User: The target is the phosphocarrier protein HPr from Bacillota.

Target sequence: MNNMNKMKIRLNATADVQEFVRAAEKCDFDIDIQYDSTIVDAKSILGIFSLGLAKIFTVNCHGENAEFVDAIQKFAVA

Starting antibody Fv, with each chain numbered sequentially: VH: QVQLVQSGAEVKKPGASVKVSCKASGYTFDLLVIHWVRQAPGQGLEWMGYILADIDYTKYNEKFKGKATMTSDTSASTAYMELSSLRSDDTAVYYCARQEISERTFAYWGQGTTVTVSS VL: DIVMTQSPSTLSASVGDRVTITCKASQSIGDNLAWYQQKPGKAPKLLISDASSLESGVPSRFSGSGSGTEFTLTISSLQPDDFATYFCQQANWDSSTFGQGTKLEIK

Modelled complex:
């Protein structure tokens, strides 16, 4: 069974991180971004940079927002 | 070795503006994150915000939105903070501090810039 | 908005004393707390990160403990160089708040 609103993404450039964070900031619910065992706030640009670029992240939304899902589809990985 | 060197002390009249500089040297290829912290005479430390110079991204403490403007010149490895519409209660020492991208704390500080606002 | 409250505001002590400074957060901050030392006319110096991790070059008489909302800085045997003002800091990735400071004075 899928966990609600989990997606896998890759952010290859600093501009990708900035675009992702801007989209996440528009959501009124918490969003987690995870690499390996480390979880940070997806709305924190410095937190995401501390995880590194070009890694596969798991995004966990604690709510639903179709506009957010649409905005980050370009970063999706299989 | 990481060093932050700030511009010299400033004396201003109420209503004026001041621009403080913070030149970073000795840093690695990591992103340049400069925080600004003020300390009024005899008072504690007050976080004002930061700039991530590489992408010109700023985050302000709400208290200082409209008062402070943070900018940078990445070619000179220099961050700036401009204070507008100065009042006497803007009199303080203003520090820049560098955050390493893997840390949440400030291991490297500038020497501070004293800004005095008096009539 | 997280408020960081230190106690005491001023602490008088003698060389050799064990001293403890407390910092309370208005909500849980996990272990995202740092301690700084500041001497007059100088920039703050980072002593402890992540509530208990001692920075390189900081004497082992300094220690930090706590998590959640209550944290302590302890100096096990006070030295002359330790008379200063101490600040705690809640250090999130995108924001920061300092406590009001504790001035440690010679008795």
């Amino acid at each position: 069974m899928n966990n609600m609103n989990k997606m896998k993404i890759r952010l290859n450039a600093t501009a990708d991180v900035q675009e992702f964070v801007r989209a996440a900031e528009k959501c009124d619910f918490d969003i987690d971004i995870q690499y390996d065992s480390t979880i940070v706030d997806a709305k924190s640009i410095l937190g995401i940079f501390s995880l590194g670029l070009a890694k596969i992240f798991t995004v966990n939304c604690h709510g639903e927002n179709a506009e957010f899902v649409d905005a980050i589809q370009k970063f999706a990985v299989a | 070795q990481v060093q932050l060197v700030q511009s010299g002390a400033e004396v201003k009249k109420p209503g004026a503006s001041v621009k403080v500089s913070c030149k970073a040297s000795g840093y690695t290829f990591d992103l340049l994150v400069i925080h600004w912290v003020r300390q009024a005479p005899g008072q504690g430390l007050e976080w004002m915000g930061y700039i991530l110079a590489d992408i010109d991204y700023t985050k302000y403490n709400e208290k200082f939105k409209g008062k402070a403007t943070m900018t940078s010149d990445t070619s000179a490895s220099t961050a700036y903070m401009e204070l507008s519409s100065l009042r006497s209660d803007d009199t303080a020492v203003y520090y820049c501090a560098r955050q390493e991208i893997s840390e949440r704390t400030f291991a490297y500080w500038g020497q501070g810039t004293t800004v005095t606002v008096s009539s | 908005d997280i408020v960081m409250t230190q106690s005491p505001s001023t602490l008088s002590a003698s060389v050799g004393d064990r001293v403890t400074i407390t910092c309370k957060a208005s909500q849980s901050i996990g272990d995202n707390l740092a301690w700084y030392q500041q001497k007059p006319g100088k920039a703050p110096k980072l002593l402890i990160s992540d509530a208990s991790s001692l920075e390189s070059g900081v004497p082992s008489r300094f220690s930090g403990s706590g998590s959640g909302t209550e944290f302590t800085l302890t100096i096990s045997s006070l030295q002359p160089d330790d008379f200063a003002t101490y600040f705690c800091q809640q250090a999130n990735w995108d924001s920061s708040t300092f406590g009001q400071g504790t001035k440690l004075e010679i008795k």

Advisor: Every structure and binding outcome discussed here is a computational prediction, not a measurement.

User: In the first trial, is the light W93->F/D94->Q variant predicted to bind worse than the starting design?

Advisor: No, they're comparable, so the starting design remains the running best. Light F93 lies against target L46, G47 and S50 as the tryptophan does, and its backbone adds a hydrogen bond to target S44. Light Q94 still touches S44 but loses the aspartate's hydrogen bond to it. The gain and loss may offset each other.

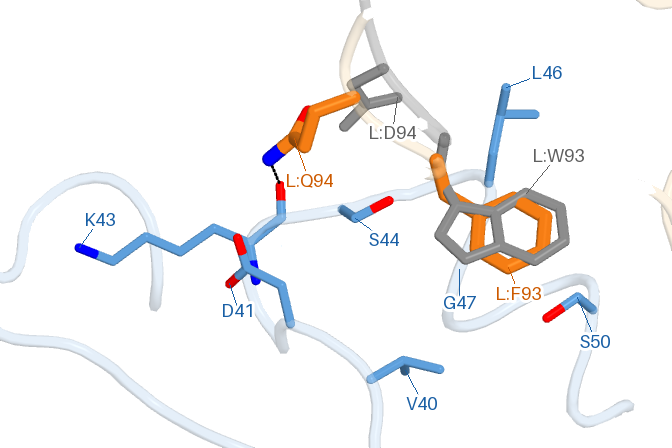
Light W93->F/D94->Q is shown near target S44, L46, G47 and S50, with old side chains gray, new ones orange and target residues blue. Only one of the repeated predictions is pictured each time, with dashes for its possible hydrogen bonds; the text counts only contacts that most of the models share.

User: If we introduce heavy D54->E, should we expect the binder to improve?

Advisor: No, expect no meaningful change. Neither acidic side chain keeps a steady contact with the target, so the extra length probably has nothing to act on. Heavy D54 stays.

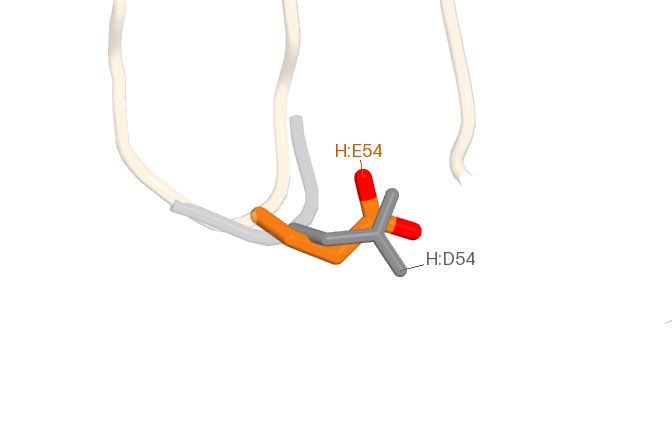
Heavy D54->E is shown with no target residue near enough to draw.

User: Is predicted binding gained or reduced with heavy Y57->W?

Advisor: Gained, and this variant becomes the running best. The tyrosine rests only on target I45, whereas the tryptophan also reaches Q18, V21, R22 and E25 along a target helix. Its larger ring system plausibly covers both the hydrophobic residues and the carbon stems of their polar neighbors.

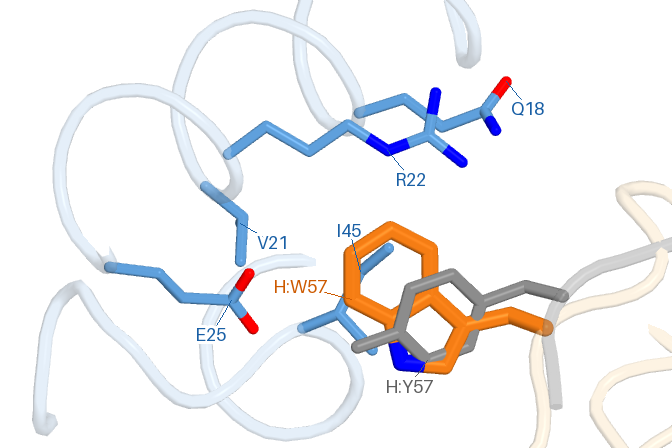
Heavy Y57->W is shown with target Q18, V21, R22, E25 and I45.

User: Does the heavy I55->Y variant represent an improvement in predicted binding?

Advisor: No, a regression, so heavy I55 stays. In the running best, the isoleucine touches target Q18. Tyrosine adds target T14 and F49, but heavy L31 loses target F49 and heavy W57 loses target E25. The bulky ring may be making its contacts at its neighbors' expense.

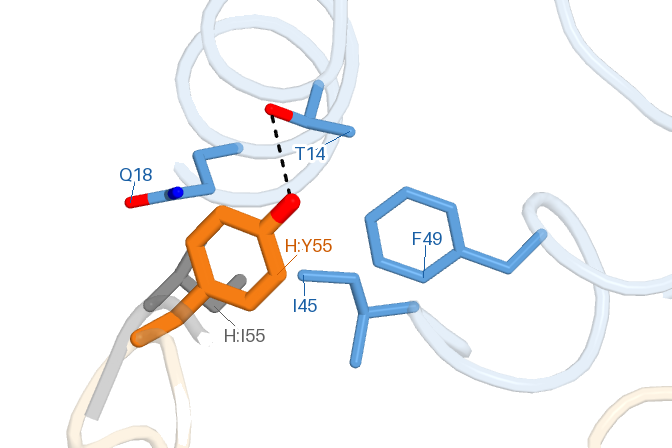
Heavy I55->Y appears beside target T14, Q18, I45 and F49.

User: Is the heavy A53->P/W57->Y variant predicted to bind worse than the running best?

Advisor: Yes, worse, and it is set aside. Heavy position 53 has no stable target contact with either residue. Heavy Y57 keeps target I45 and hydrogen-bonds to E25, but gives up the broad contact with the helix. Elsewhere, heavy L52 meets target L46 and the heavy I55 backbone bonds to target Q18, while light D94 loses its bond to target S44. Losing the tryptophan is a likely cause, though this trial cannot separate the mutations.

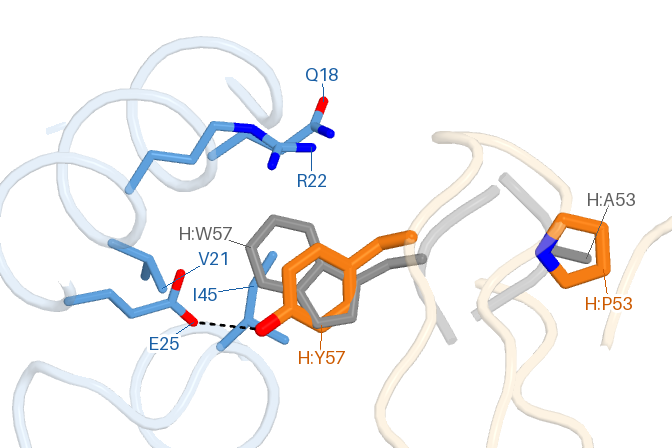
Heavy A53->P/W57->Y is shown with target Q18, V21, R22, E25 and I45.

User: If we introduce heavy L52->V/S102->K, should we expect better binding?

Advisor: Yes, improvement is expected, and both mutations enter the running best. In CDR-H2, heavy L52 rests on target F49, while the smaller valine only grazes L46 and F49. In CDR-H3, heavy S102 has no lasting contact, while lysine hydrogen-bonds to the target S50 backbone. That added reach could explain the gain, but the pair shares the credit here.

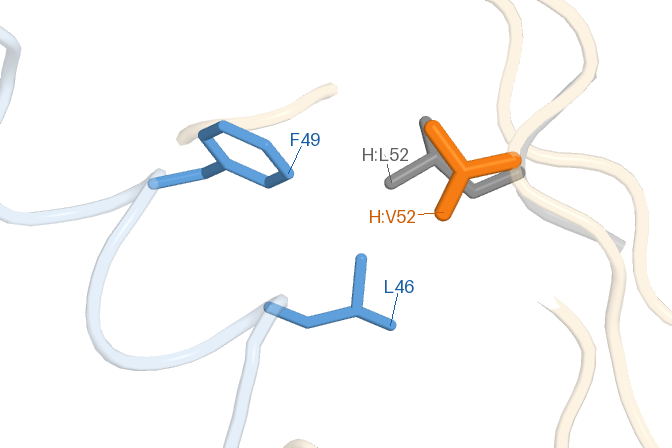
Heavy L52->V appears beside target L46 and F49.

User: Is modelled binding gained or reduced with heavy W57->Y/K102->S?

Advisor: Reduced, by a large margin. Heavy Y57 touches target I45 and bonds to E25 in place of the tryptophan's wide coverage, and heavy S102 loses the bond to the target S50 backbone. Weakening separate parts of the interface together may explain the size of the drop. Neither reversal is kept.

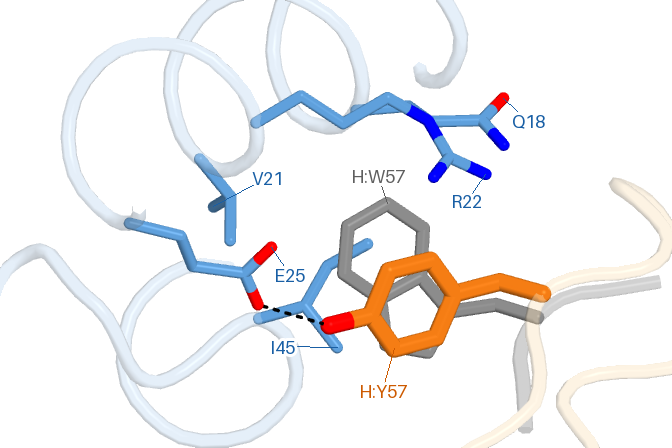
The heavy W57->Y mutation of this pair is shown with target Q18, V21, R22, E25 and I45.

User: Does heavy I55->L represent an improvement in computed binding?

Advisor: No, it is neither better nor worse, and heavy I55 stays. Leucine preserves the isoleucine's current contacts with target Q18 and F49 and adds T14. This position seems to accept a similarly sized aliphatic side chain more readily than tyrosine, and touching T14 brings no evident benefit.

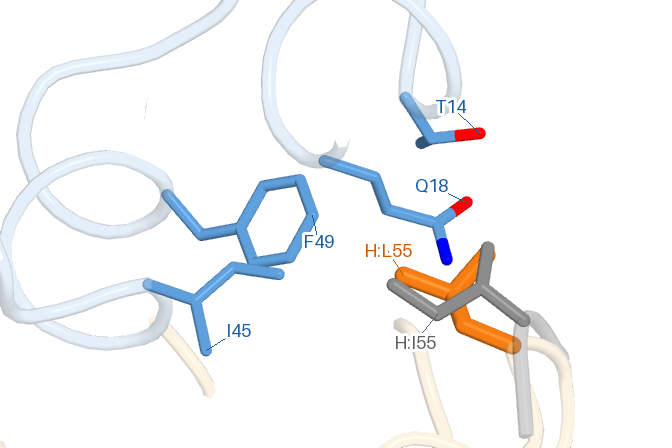
Heavy I55->L is shown among target T14, Q18, I45 and F49.

User: Is the heavy I55->L/I101->G variant expected to bind worse than the running best?

Advisor: Yes, worse, so it is dropped. Heavy L55 again adds target T14. Glycine removes the contact between heavy I101 and target F49, and neighboring heavy K102 loses its bond to the target S50 backbone. Since the leucine alone is neutral, the glycine is the likely cause. It removes a hydrophobic side chain and may also loosen CDR-H3.

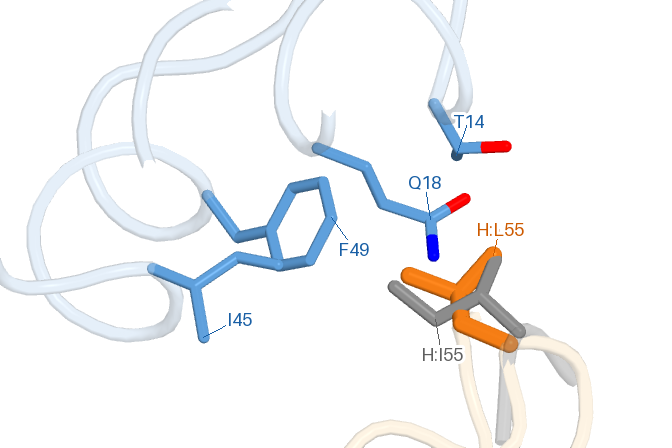
The heavy I55->L mutation of this pair appears with target T14, Q18, I45 and F49.

User: If we introduce heavy Y50->V/W57->E, should we expect the binder to improve?

Advisor: No, expect a steep decline. In the running best, which stands, heavy Y50 lies against target L46 and heavy W57 spans target I45 and the helix from Q18 to E25. The variant cannot be placed reliably on the target, so its contacts are unknown. Removing both aromatic rings probably costs hydrophobic burial, and glutamate could repel target E25.

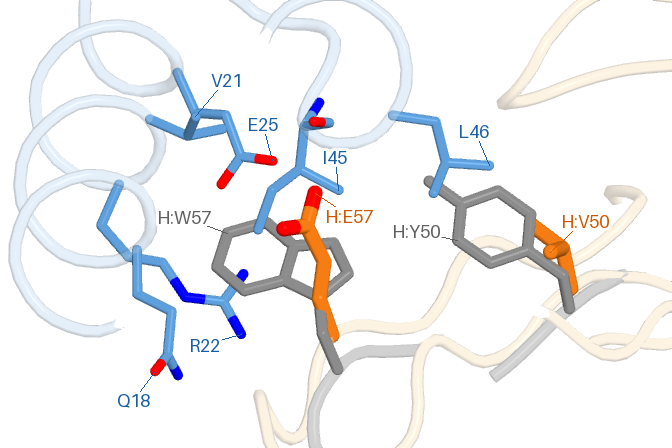
Heavy Y50->V/W57->E is laid onto the earlier design's pose, beside target Q18, V21, R22, E25, I45 and L46.

User: Is predicted binding gained or reduced with heavy L31->P?

Advisor: Reduced, so heavy L31 stays. This CDR-H1 leucine sits against target F49, whereas proline only brushes target T14. Heavy I55 also picks up T14, which apparently does not compensate. The cost may come from covering less of F49 or from proline constraining the loop.

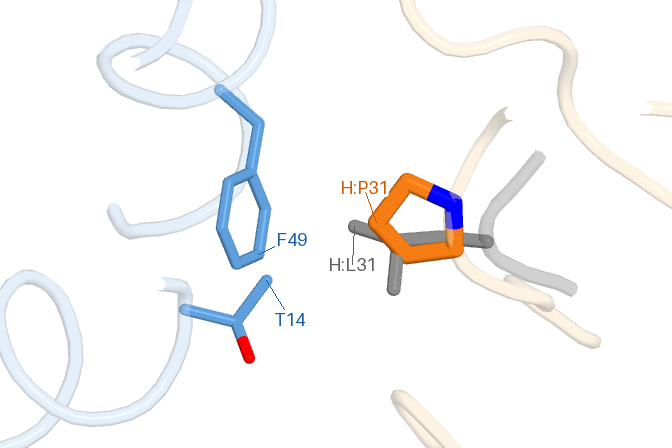
Heavy L31->P is shown near target T14 and F49.

User: Does the heavy K102->L variant represent an improvement in modelled binding?

Advisor: No, a regression, and the lysine is retained. Leucine touches target S50, but its side chain cannot donate the hydrogen bond that lysine makes to that residue's backbone. This suggests that the polar tip matters and mere contact is not enough.

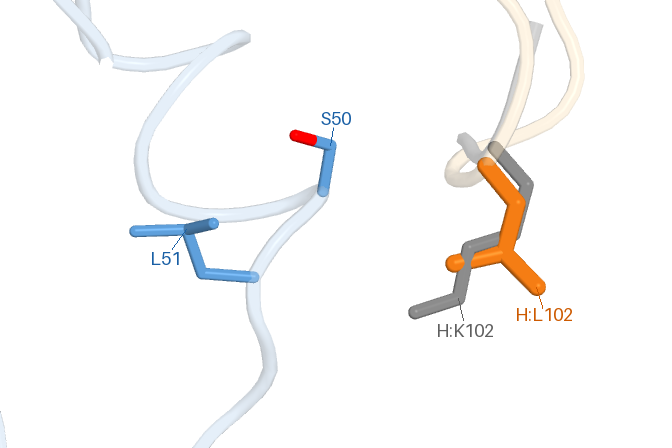
Heavy K102->L appears beside target S50 and L51.

User: Is heavy W57->Y on its own predicted to bind worse than the running best?

Advisor: Yes, worse, so heavy W57 stays. Tyrosine again holds target I45 and bonds to E25, but leaves Q18, V21 and R22. That bond seems a poor substitute for broad packing. The decline is smaller than when heavy K102->S accompanies it, which further supports a role for the lysine.

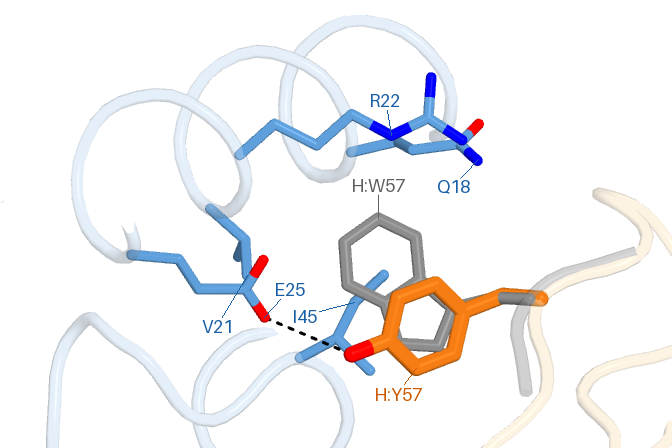
Heavy W57->Y is shown against target Q18, V21, R22, E25 and I45.

User: If we introduce heavy W57->Y/light D94->E, should we expect an improvement?

Advisor: No, expect a decline, leaving the running best unchanged. Light E94 keeps the aspartate's contact and hydrogen bond with target S44 and adds a bond to the target I45 backbone. Heavy Y57 again retreats to target I45 and a bond with E25. Because the tyrosine is unfavorable alone, this trial says little about the glutamate.

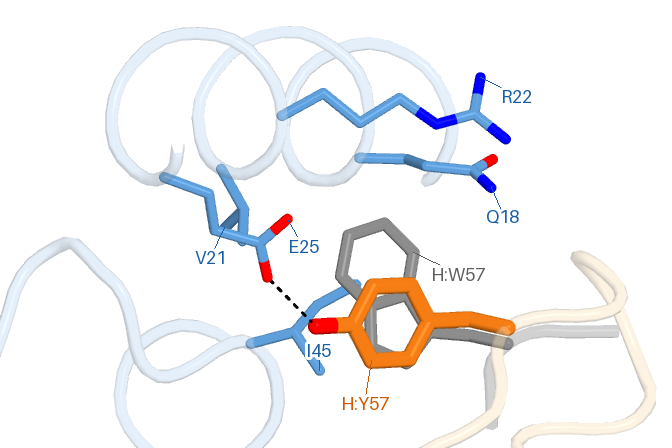
The heavy W57->Y mutation of this pair appears with target Q18, V21, R22, E25 and I45.

User: Is computed binding gained or reduced with heavy W57->L?

Advisor: Greatly reduced, and the tryptophan remains. Leucine reaches only target I45, with neither the tryptophan's coverage of the helix nor the tyrosine's bond to target E25. Hydrophobic character alone appears insufficient here, and a large, flat ring probably matters.

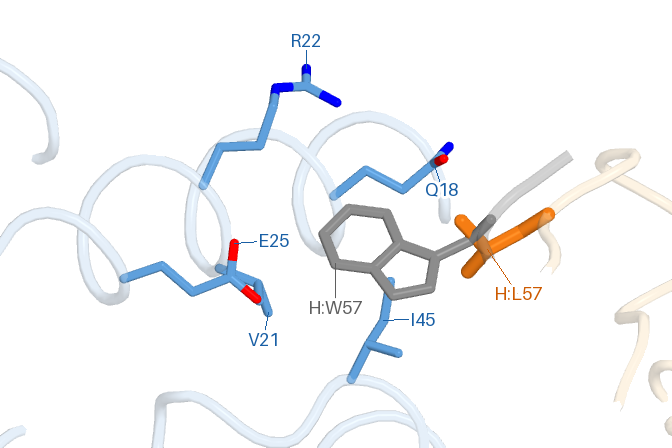
Heavy W57->L is shown with target Q18, V21, R22, E25 and I45.

User: Does the heavy Y50->R variant represent an improvement in predicted binding?

Advisor: No, a large regression, so heavy Y50 stays. Arginine touches target L46 just as tyrosine does, and heavy V52 settles against L46 too, so the contacts do not explain the result. One possibility is the cost of burying a charge beside that leucine.

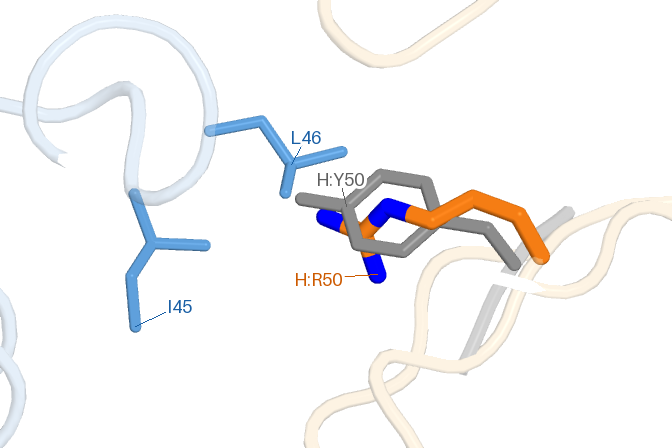
Heavy Y50->R appears beside target I45 and L46.

User: Is the light D94->E variant predicted to bind worse than the running best?

Advisor: No, it's better, and it becomes the running best. This CDR-L3 glutamate preserves the contact and hydrogen bond with target S44 and adds bonds to the backbone of target I45 and L46. Its extra methylene probably brings the carboxylate within reach of backbone NH groups at the start of that helix, a site that generally suits negative charge. In the earlier pairing, losing heavy W57 likely masks this benefit.

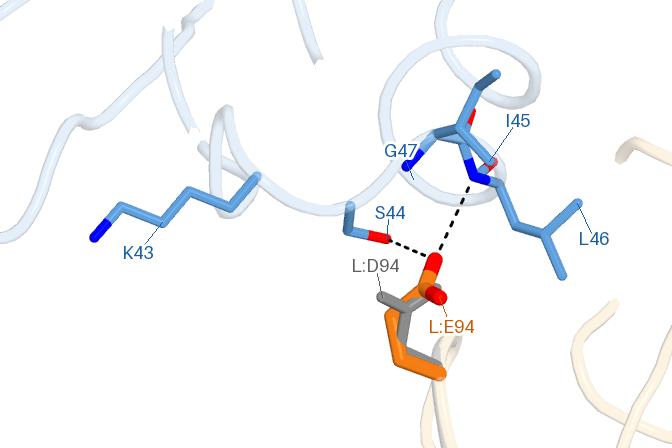
Light D94->E is shown with target K43, S44, I45, L46 and G47.

User: Which design is best overall?

Advisor: It is the one carrying heavy L52->V/Y57->W/S102->K and light D94->E. It is predicted to bind far better than the starting design, and its interface is modelled with confidence.

Final sequence: VH: QVQLVQSGAEVKKPGASVKVSCKASGYTFDLLVIHWVRQAPGQGLEWMGYIVADIDWTKYNEKFKGKATMTSDTSASTAYMELSSLRSDDTAVYYCARQEIKERTFAYWGQGTTVTVSS VL: DIVMTQSPSTLSASVGDRVTITCKASQSIGDNLAWYQQKPGKAPKLLISDASSLESGVPSRFSGSGSGTEFTLTISSLQPDDFATYFCQQANWESSTFGQGTKLEIK

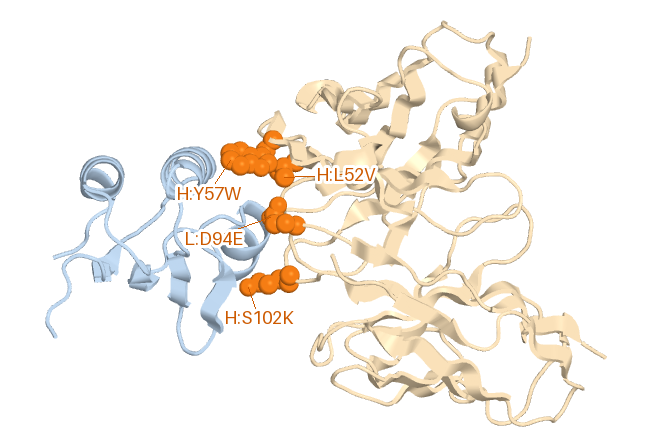
The whole final complex is shown with the target pale blue, the binder pale orange and side chains that differ from the start as orange spheres.

User: What does this target want from a binder?

Advisor: The predictions favor hydrophobic coverage of target I45, L46 and F49. Tryptophan is the best residue tried at heavy 57, where it bridges target I45 and the helix from Q18 to E25. Heavy V33 and Y50 and light W93 surround target L46, and phenylalanine may serve at light 93, though it appears only in a paired mutation. Aliphatic side chains at heavy 31, 55 and 101 cover target F49, with isoleucine and leucine comparable at heavy 55.

They also favor long polar side chains that reach the target's backbone: lysine at heavy 102 for S50, and glutamate at light 94 for I45 and L46. Heavy V52 is carried forward without a separate test, and heavy 54 accepts either acidic residue.

The predictions argue against smaller side chains at heavy 57, arginine at heavy 50, tyrosine at heavy 55, proline at heavy 31, glycine at heavy 101 and leucine at heavy 102. They favor adding hydrogen bonds while keeping the broad hydrophobic packing in place.